User: The target is the excinuclease ATPase subunit: MKKLLVLAGVCALALNLSARDDVHHFSIEEALSSPKAKGVLDPNIKLSFGSGTKGGIIKSGLTANKKTNAFNKSDKEACEWAFLSAVKTFQERAVKEGGTRVVNLTGYYKKQPFDSKTQFQCGAGALMAGVTLKGDIAK

The starting minibinder is: DNFMREAEEMLEEIMQMLMAAVEEAGVPAEAMLQLFEMVLRNLLNEVRDMNDMEDDDEDEEGVSLEKVEALMRRMRRKFKRKLKKYEASQ

The predicted pose of the binder on its target:
Amino acid sequence: MKKLLVLAGVCALALNLSARDDVHHFSIEEALSSPKAKGVLDPNIKLSFGSGTKGGIIKSGLTANKKTNAFNKSDKEACEWAFLSAVKTFQERAVKEGGTRVVNLTGYYKKQPFDSKTQFQCGAGALMAGVTLKGDIAK
Amino acid sequence: DNFMREAEEMLEEIMQMLMAAVEEAGVPAEAMLQLFEMVLRNLLNEVRDMNDMEDDDEDEEGVSLEKVEALMRRMRRKFKRKLKKYEASQ
Repeated sequence: MKKLLVLAGVCALALNLSARDDVHHFSIEEALSSPKAKGVLDPNIKLSFGSGTKGGIIKSGLTANKKTNAFNKSDKEACEWAFLSAVKTFQERAVKEGGTRVVNLTGYYKKQPFDSKTQFQCGAGALMAGVTLKGDIAK
Repeated sequence: DNFMREAEEMLEEIMQMLMAAVEEAGVPAEAMLQLFEMVLRNLLNEVRDMNDMEDDDEDEEGVSLEKVEALMRRMRRKFKRKLKKYEASQ
């Protein structure tokens, strides 16, 4: 049993290491309401996903490309961590700039736009999962 | 630095798995060292794609590439020493 589990793990790592980039779409609401989000997000900085917000913008066109450890995690769990890390990065920047909102948050994974109010895009590999968000800081 | 700590933890876990393959399943140590080198190369490539924030006013860099390369050198040496210690004990 233990030898087989070890060999299976090594084989899986070797097979996936060079080629895997599985692109997923997961629920924004599910990620933001998850128990893991409680320890990450700043409740004082409001978030608005999808394009279309024009008022109050004090800094625009920002991007954050975040990756997280995907080893021994499901793609969904790793992707949610990467997403929350990107959102946290935007919230920290909002505080630095004196803003109270992060708006026009859209996907920008590998520079490909993904404009959704309900889903985020994530690329998952054997070692890392990545989320790229583009967005603006507002008051 | 959360990324550096997570990266080190990930590399330690992978190293433990590869050591177990050698010690318990008899996989050749050289094969596991080659696989570990591939892991390190993959991690470096992933880091080169990261940033914490990018804007027009100033360059902001995410994780320090220098720190990641130092971690990789340290982990490579550690794995090689573990393999040599195991082989000497056989």

Advisor: Every structure and outcome here is predicted, and none is measured.

User: True or false: with M53->G and D55->E, the binder no longer binds as well as the starting template.

Advisor: False; predicted binding is about the same, so the template stays. Binder loop residues M53 and D55 touch target K59, L62, T89, F90 and R93. In the mutant's shifted pose, both replacements bond with target K111 instead, which may compensate.

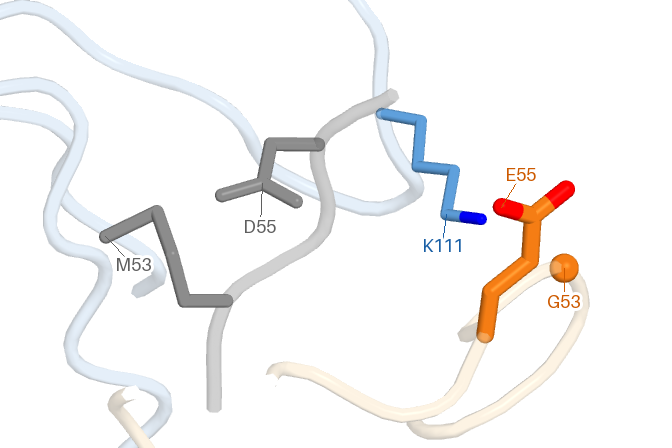
M53->G and D55->E near target K111, with the old binder overlaid on the new pose (old side chains gray, new ones orange, target residues blue). Dashes in these pictures mark polar contacts in a single prediction; the description keeps to bonds found in a majority of the models.

User: Rate M17->F with L18->Y as positive, negative or null for affinity.

Advisor: Negative, the predictions suggest. In the binder's first helix, M17 rests against target G9, V10, L13 and F71, while L18 grazes V10. Two aromatic rings may crowd this patch, but the mutant cannot be placed reliably enough to tell.

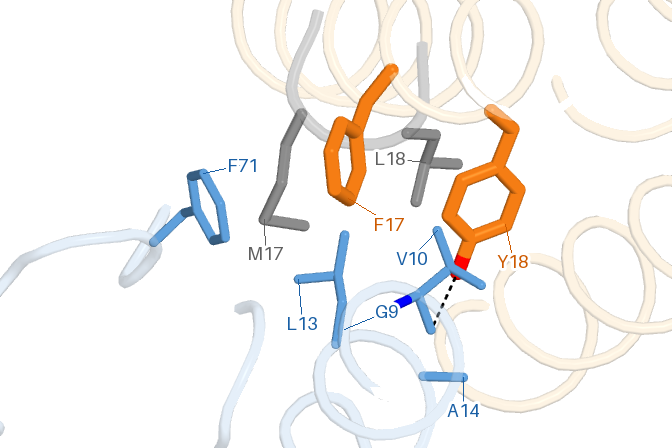
M17->F and L18->Y with target G9, V10, L13, A14 and F71.

User: Is the V39->I, M53->Q mutant worth synthesizing for tighter binding?

Advisor: No, it is predicted to bind worse. Binder I39, in the second helix, keeps target L13 and L17 but loses L127. The pose moves, and binder Q53 trades a largely hydrophobic patch for hydrogen bonds to target K110 and T132. Either substitution could be responsible.

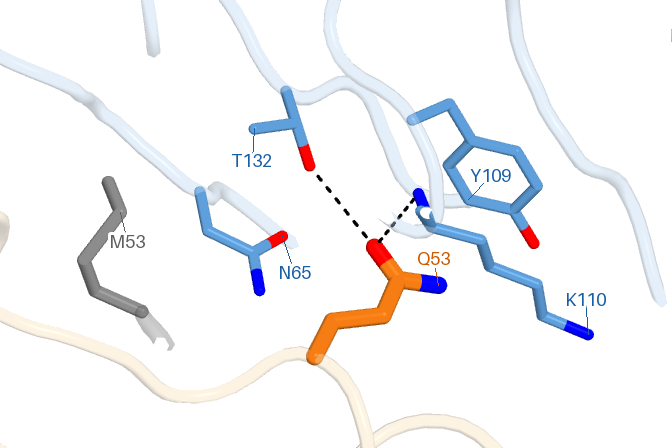
M53->Q near target Y109, K110 and T132, with the old binder overlaid on the new pose.

User: My colleague thinks A7->Q with V47->I binds more poorly than the template. Is that true?

Advisor: No, modelled binding is stronger, and this becomes the template. Both helical positions go from no stable contact to brushing target M128, and binder Q7 also grazes target N69. Elsewhere, binder E13 gains a hydrogen bond to target N72, and binder D49 a salt bridge to target K67, so the benefit may be indirect.

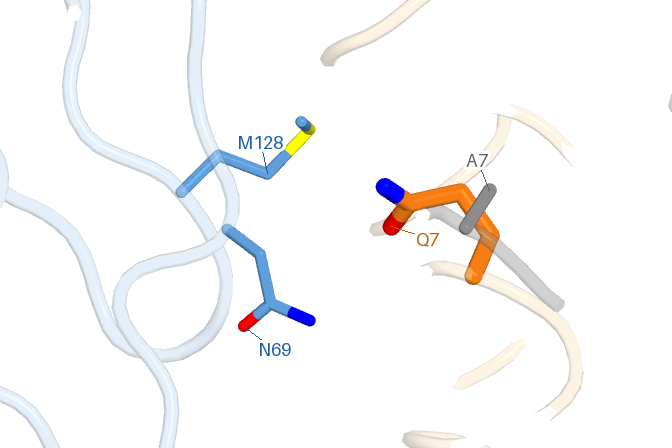
A7->Q with target N69 and M128.

User: True or false: with A21->T and M50->H, the binder falls short of the template.

Advisor: True, it is expected to bind less well. Binder T21 sits more firmly against target V10, and binder H50 keeps target K67 while adding Y109 and M128. However, the pose shifts and the first helix loses contacts with target K2, V6 and V10, perhaps outweighing those gains.

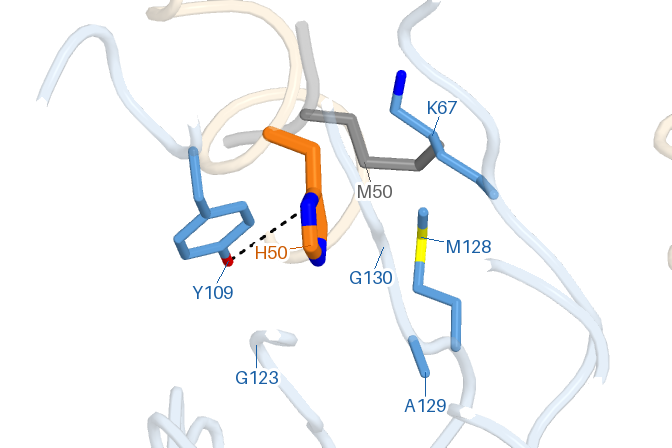
M50->H near target K67, Y109 and M128, with the old binder overlaid on the new pose.

User: How would you rate D49->E with E54->M: positive, negative or null?

Advisor: Negative for predicted affinity. Binder D49 bonds with target N65 and K67, whereas the longer E49 only skims K67. In the binder's loop, M54 loses E54's hydrogen bonds to target T63. These lost polar links plausibly explain the decline.

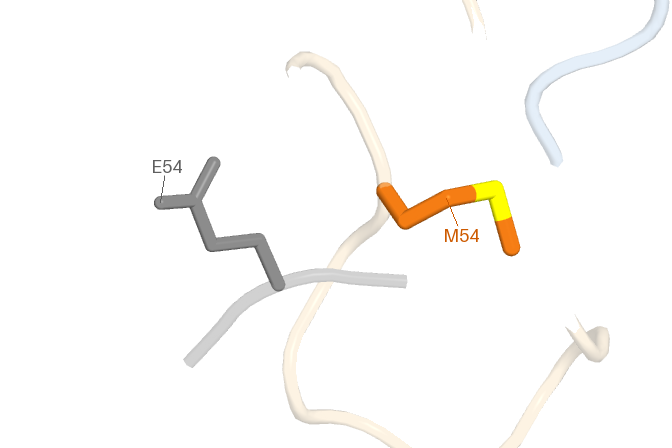
E54->M, with the old binder overlaid on the new pose and no target residue close enough to draw.

User: Would M10->V with E54->L be worth making for a tighter grip?

Advisor: No, computed binding is weaker. The shorter V10 in the binder's first helix retains target N69 and F71 but no longer reaches L127. Binder L54 also gives up the hydrogen bonds to target T63, so the cause is ambiguous.

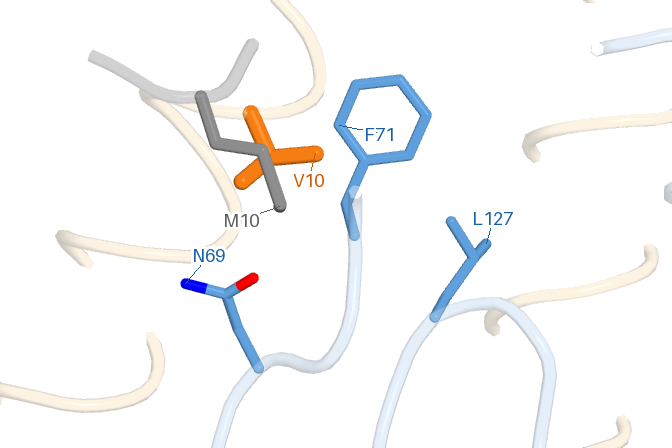
M10->V with target N69, F71 and L127.

User: Is my colleague right that L35->M with E54->A weakens binding?

Advisor: Yes, according to the prediction. Binder M35, in the second helix, adds target L13 to its A14 contact, but binder A54 lets go of target T63. All three mutants replacing binder E54 fare worse, suggesting it matters in this template, though none changes it alone.

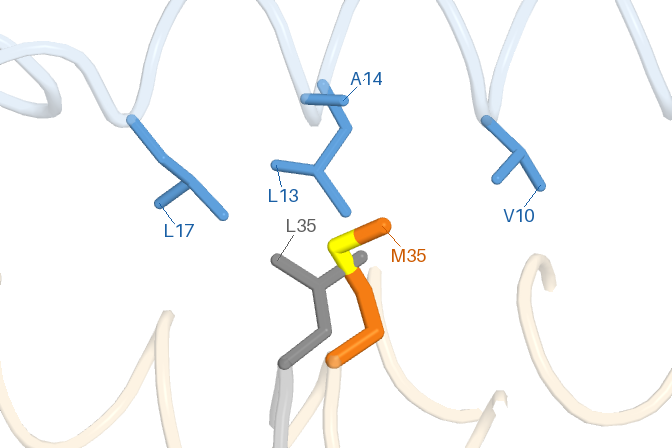
L35->M with target V10, L13, A14 and L17.

User: True or false: D52->G with M53->E binds less well than the template.

Advisor: True, as modelled. In the binder's loop, D52 pairs with target K66, and binder M53 lies against target L62, T89, F90 and R93. Neither replacement holds a stable contact, and the altered pose also loses salt bridges to target K67, probably adding to the cost.

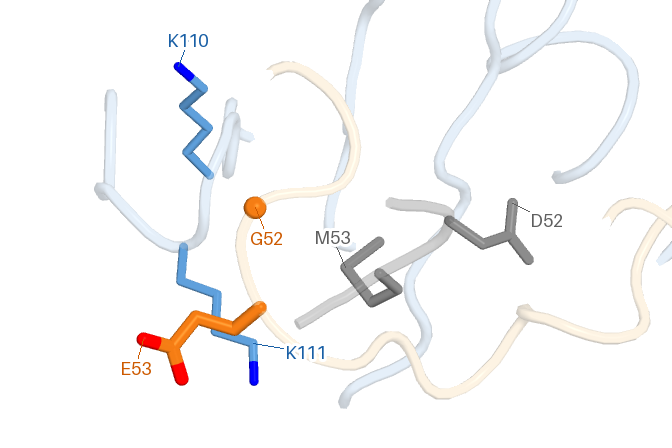
D52->G and M53->E near target K110 and K111, with the old binder overlaid on the new pose.

User: Rate N2->P with N42->R: positive, negative or null?

Advisor: Positive for predicted affinity, and both substitutions enter the template. Binder N42, in the second helix, touches target L17 and L127. Arginine keeps both, reaches target A19 and A126, and hydrogen-bonds to the L17 backbone. Its long stem and polar tip seem to suit this mixed surface. Binder position 2 has no lasting contact either way, though proline could influence the helix start.

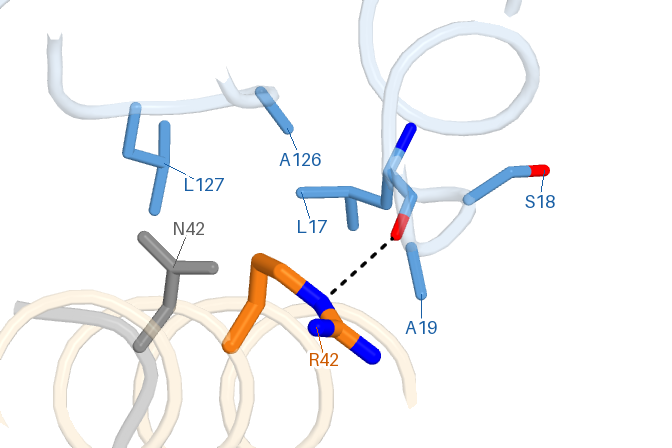
N42->R with target L17, S18, A19, A126 and L127.

User: If I want tighter binding, should I synthesize F3->R with E61->M?

Advisor: No, it is expected to bind worse. Binder F3, early in the first helix, lies against target K67 and M128. Arginine instead brings a positive charge near target K66, probably causing repulsion. In the binder's loop, M61 loses E61's faint contact with that same lysine.

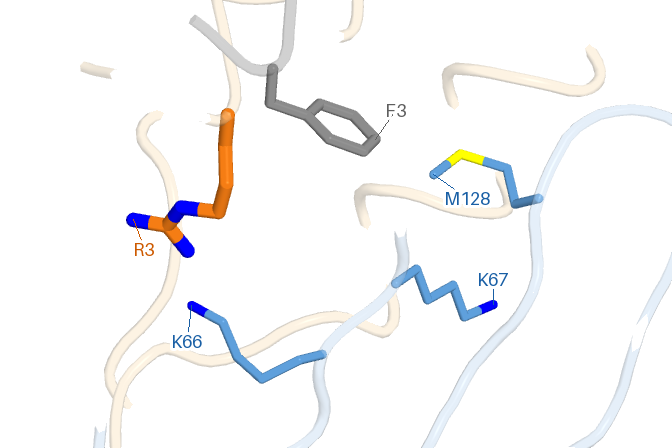
F3->R with target K66, K67 and M128.

User: My colleague expects poorer binding from L35->F with D49->W. Do you agree?

Advisor: Yes, that is the prediction. Binder F35 adds target L17 to L13 and A14, and binder W49 reaches target D21 and K110 from a previously unengaged position. Yet binder M17 and M32 lose target V10, and binder V39 loses target L13. The larger rings may disturb the existing fit.

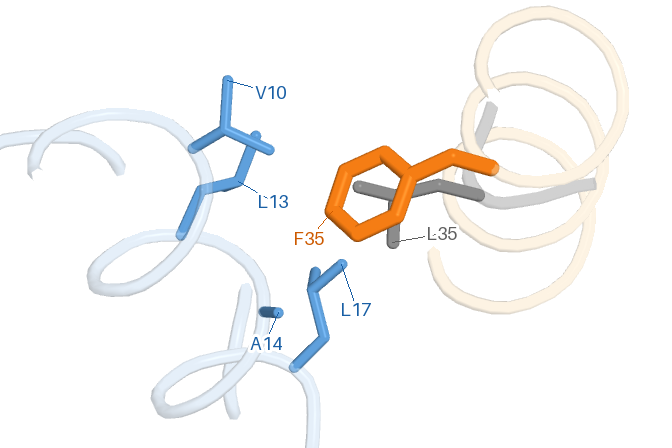
L35->F with target V10, L13, A14 and L17.

User: True or false: with F3->G and L18->H, binding drops below the template's.

Advisor: True, computed binding drops. Glycine removes the binder's ring from target K67 and M128 and may loosen the helix. The more polar binder H18 leaves target V10 and only grazes L13. Both substitutions sacrifice hydrophobic contact, a plausible cause.

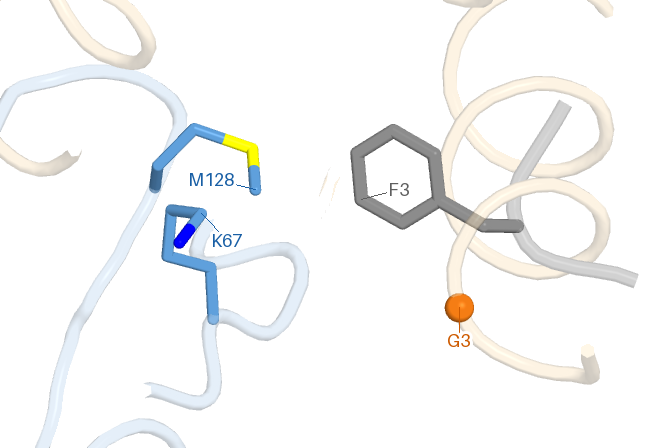
F3->G with target K67 and M128.

User: Is V39->M with N51->D positive, negative or null for affinity?

Advisor: Null, by the prediction, so the template stays. Binder M39 keeps target L17 and exchanges L13 for L127. In the binder's loop, D51 turns a hydrogen bond with target K67 into a salt bridge. These look like roughly even trades.

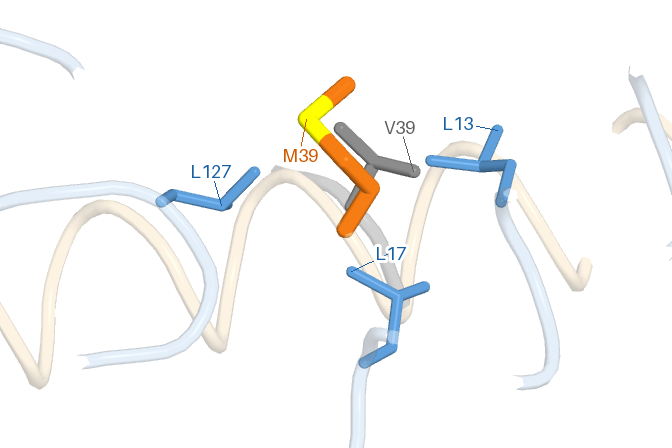
V39->M with target L13, L17 and L127.

User: Is R42->N with L43->F worth making to tighten binding?

Advisor: No, modelled binding is weaker. Restoring binder N42 loses target A19, A126 and the hydrogen bond to L17. Binder L43 touches target L127 and M128, whereas phenylalanine merely brushes L127. This supports a role for binder R42 without isolating it.

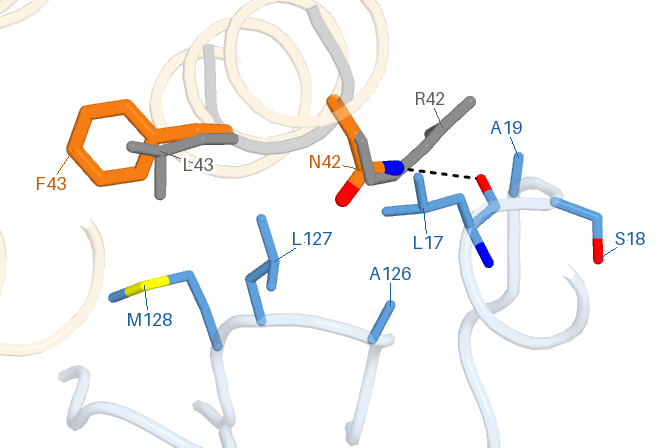
R42->N and L43->F with target L17, A19, A126, L127 and M128.

User: My colleague thinks L43->W with E61->D binds more poorly than the template. What is your opinion?

Advisor: It is predicted to bind more strongly, and becomes the template. Binder W43 keeps target M128 but releases L127, while binder D61 turns a glancing contact with target K66 into a salt bridge. Binder E6 also gains hydrogen bonds to target T68 and N69, though it loses its pairing with K73. Either substitution could supply the benefit.

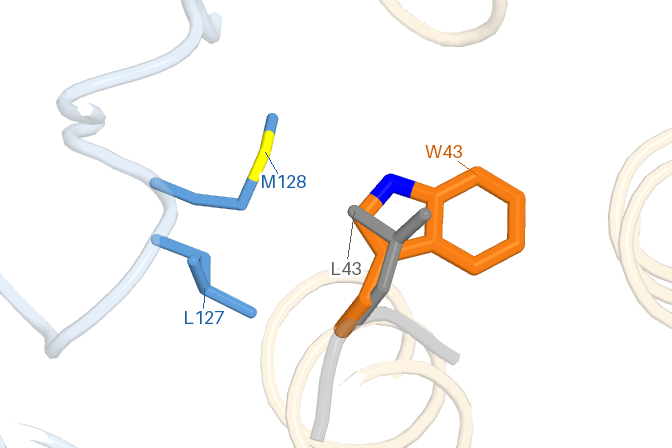
L43->W with target L127 and M128.

User: Which design is best overall?

Advisor: This template, carrying N2->P, A7->Q, N42->R, L43->W, V47->I and E61->D, is predicted to bind far better than the start: DPFMREQEEMLEEIMQMLMAAVEEAGVPAEAMLQLFEMVLRRWLNEIRDMNDMEDDDEDEDGVSLEKVEALMRRMRRKFKRKLKKYEASQ

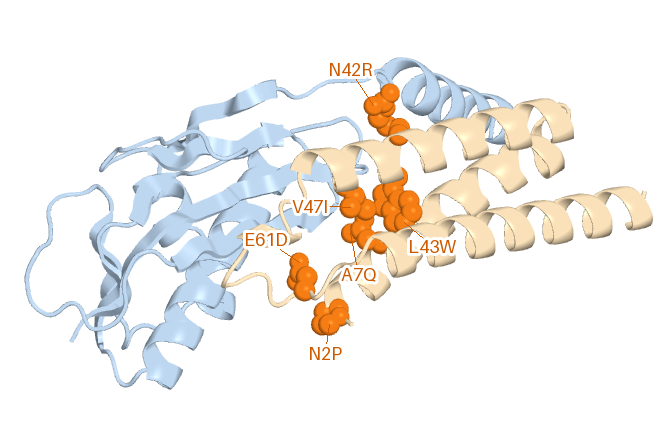
The final complex, with the target pale blue, the binder pale orange and the substituted side chains as orange spheres.

User: What does this target want from a binder?

Advisor: The predictions favor aliphatic side chains at binder positions 17, 18, 32, 35, 38 and 39, covering the target's hydrophobic stretch from G9 to L17. Binder M10 and I14 cover target F71, while binder F3, Q7, W43, I47 and M50 gather around target M128.

They also favor well-placed polar groups: binder R42 and E46 bonding to the target backbone at L17 and A126 to M128 respectively, binder E6 at target T68 and N69, and acidic binder residues 24, 52 and 61 facing target K2, K111 and K66.

They disfavor removing binder F3, placing rings at 17, 18 or 35, and stripping acidic residues from the loop, though each lesson rests on paired substitutions. Added contacts tend not to pay when they come at the expense of the fit along the target's helix.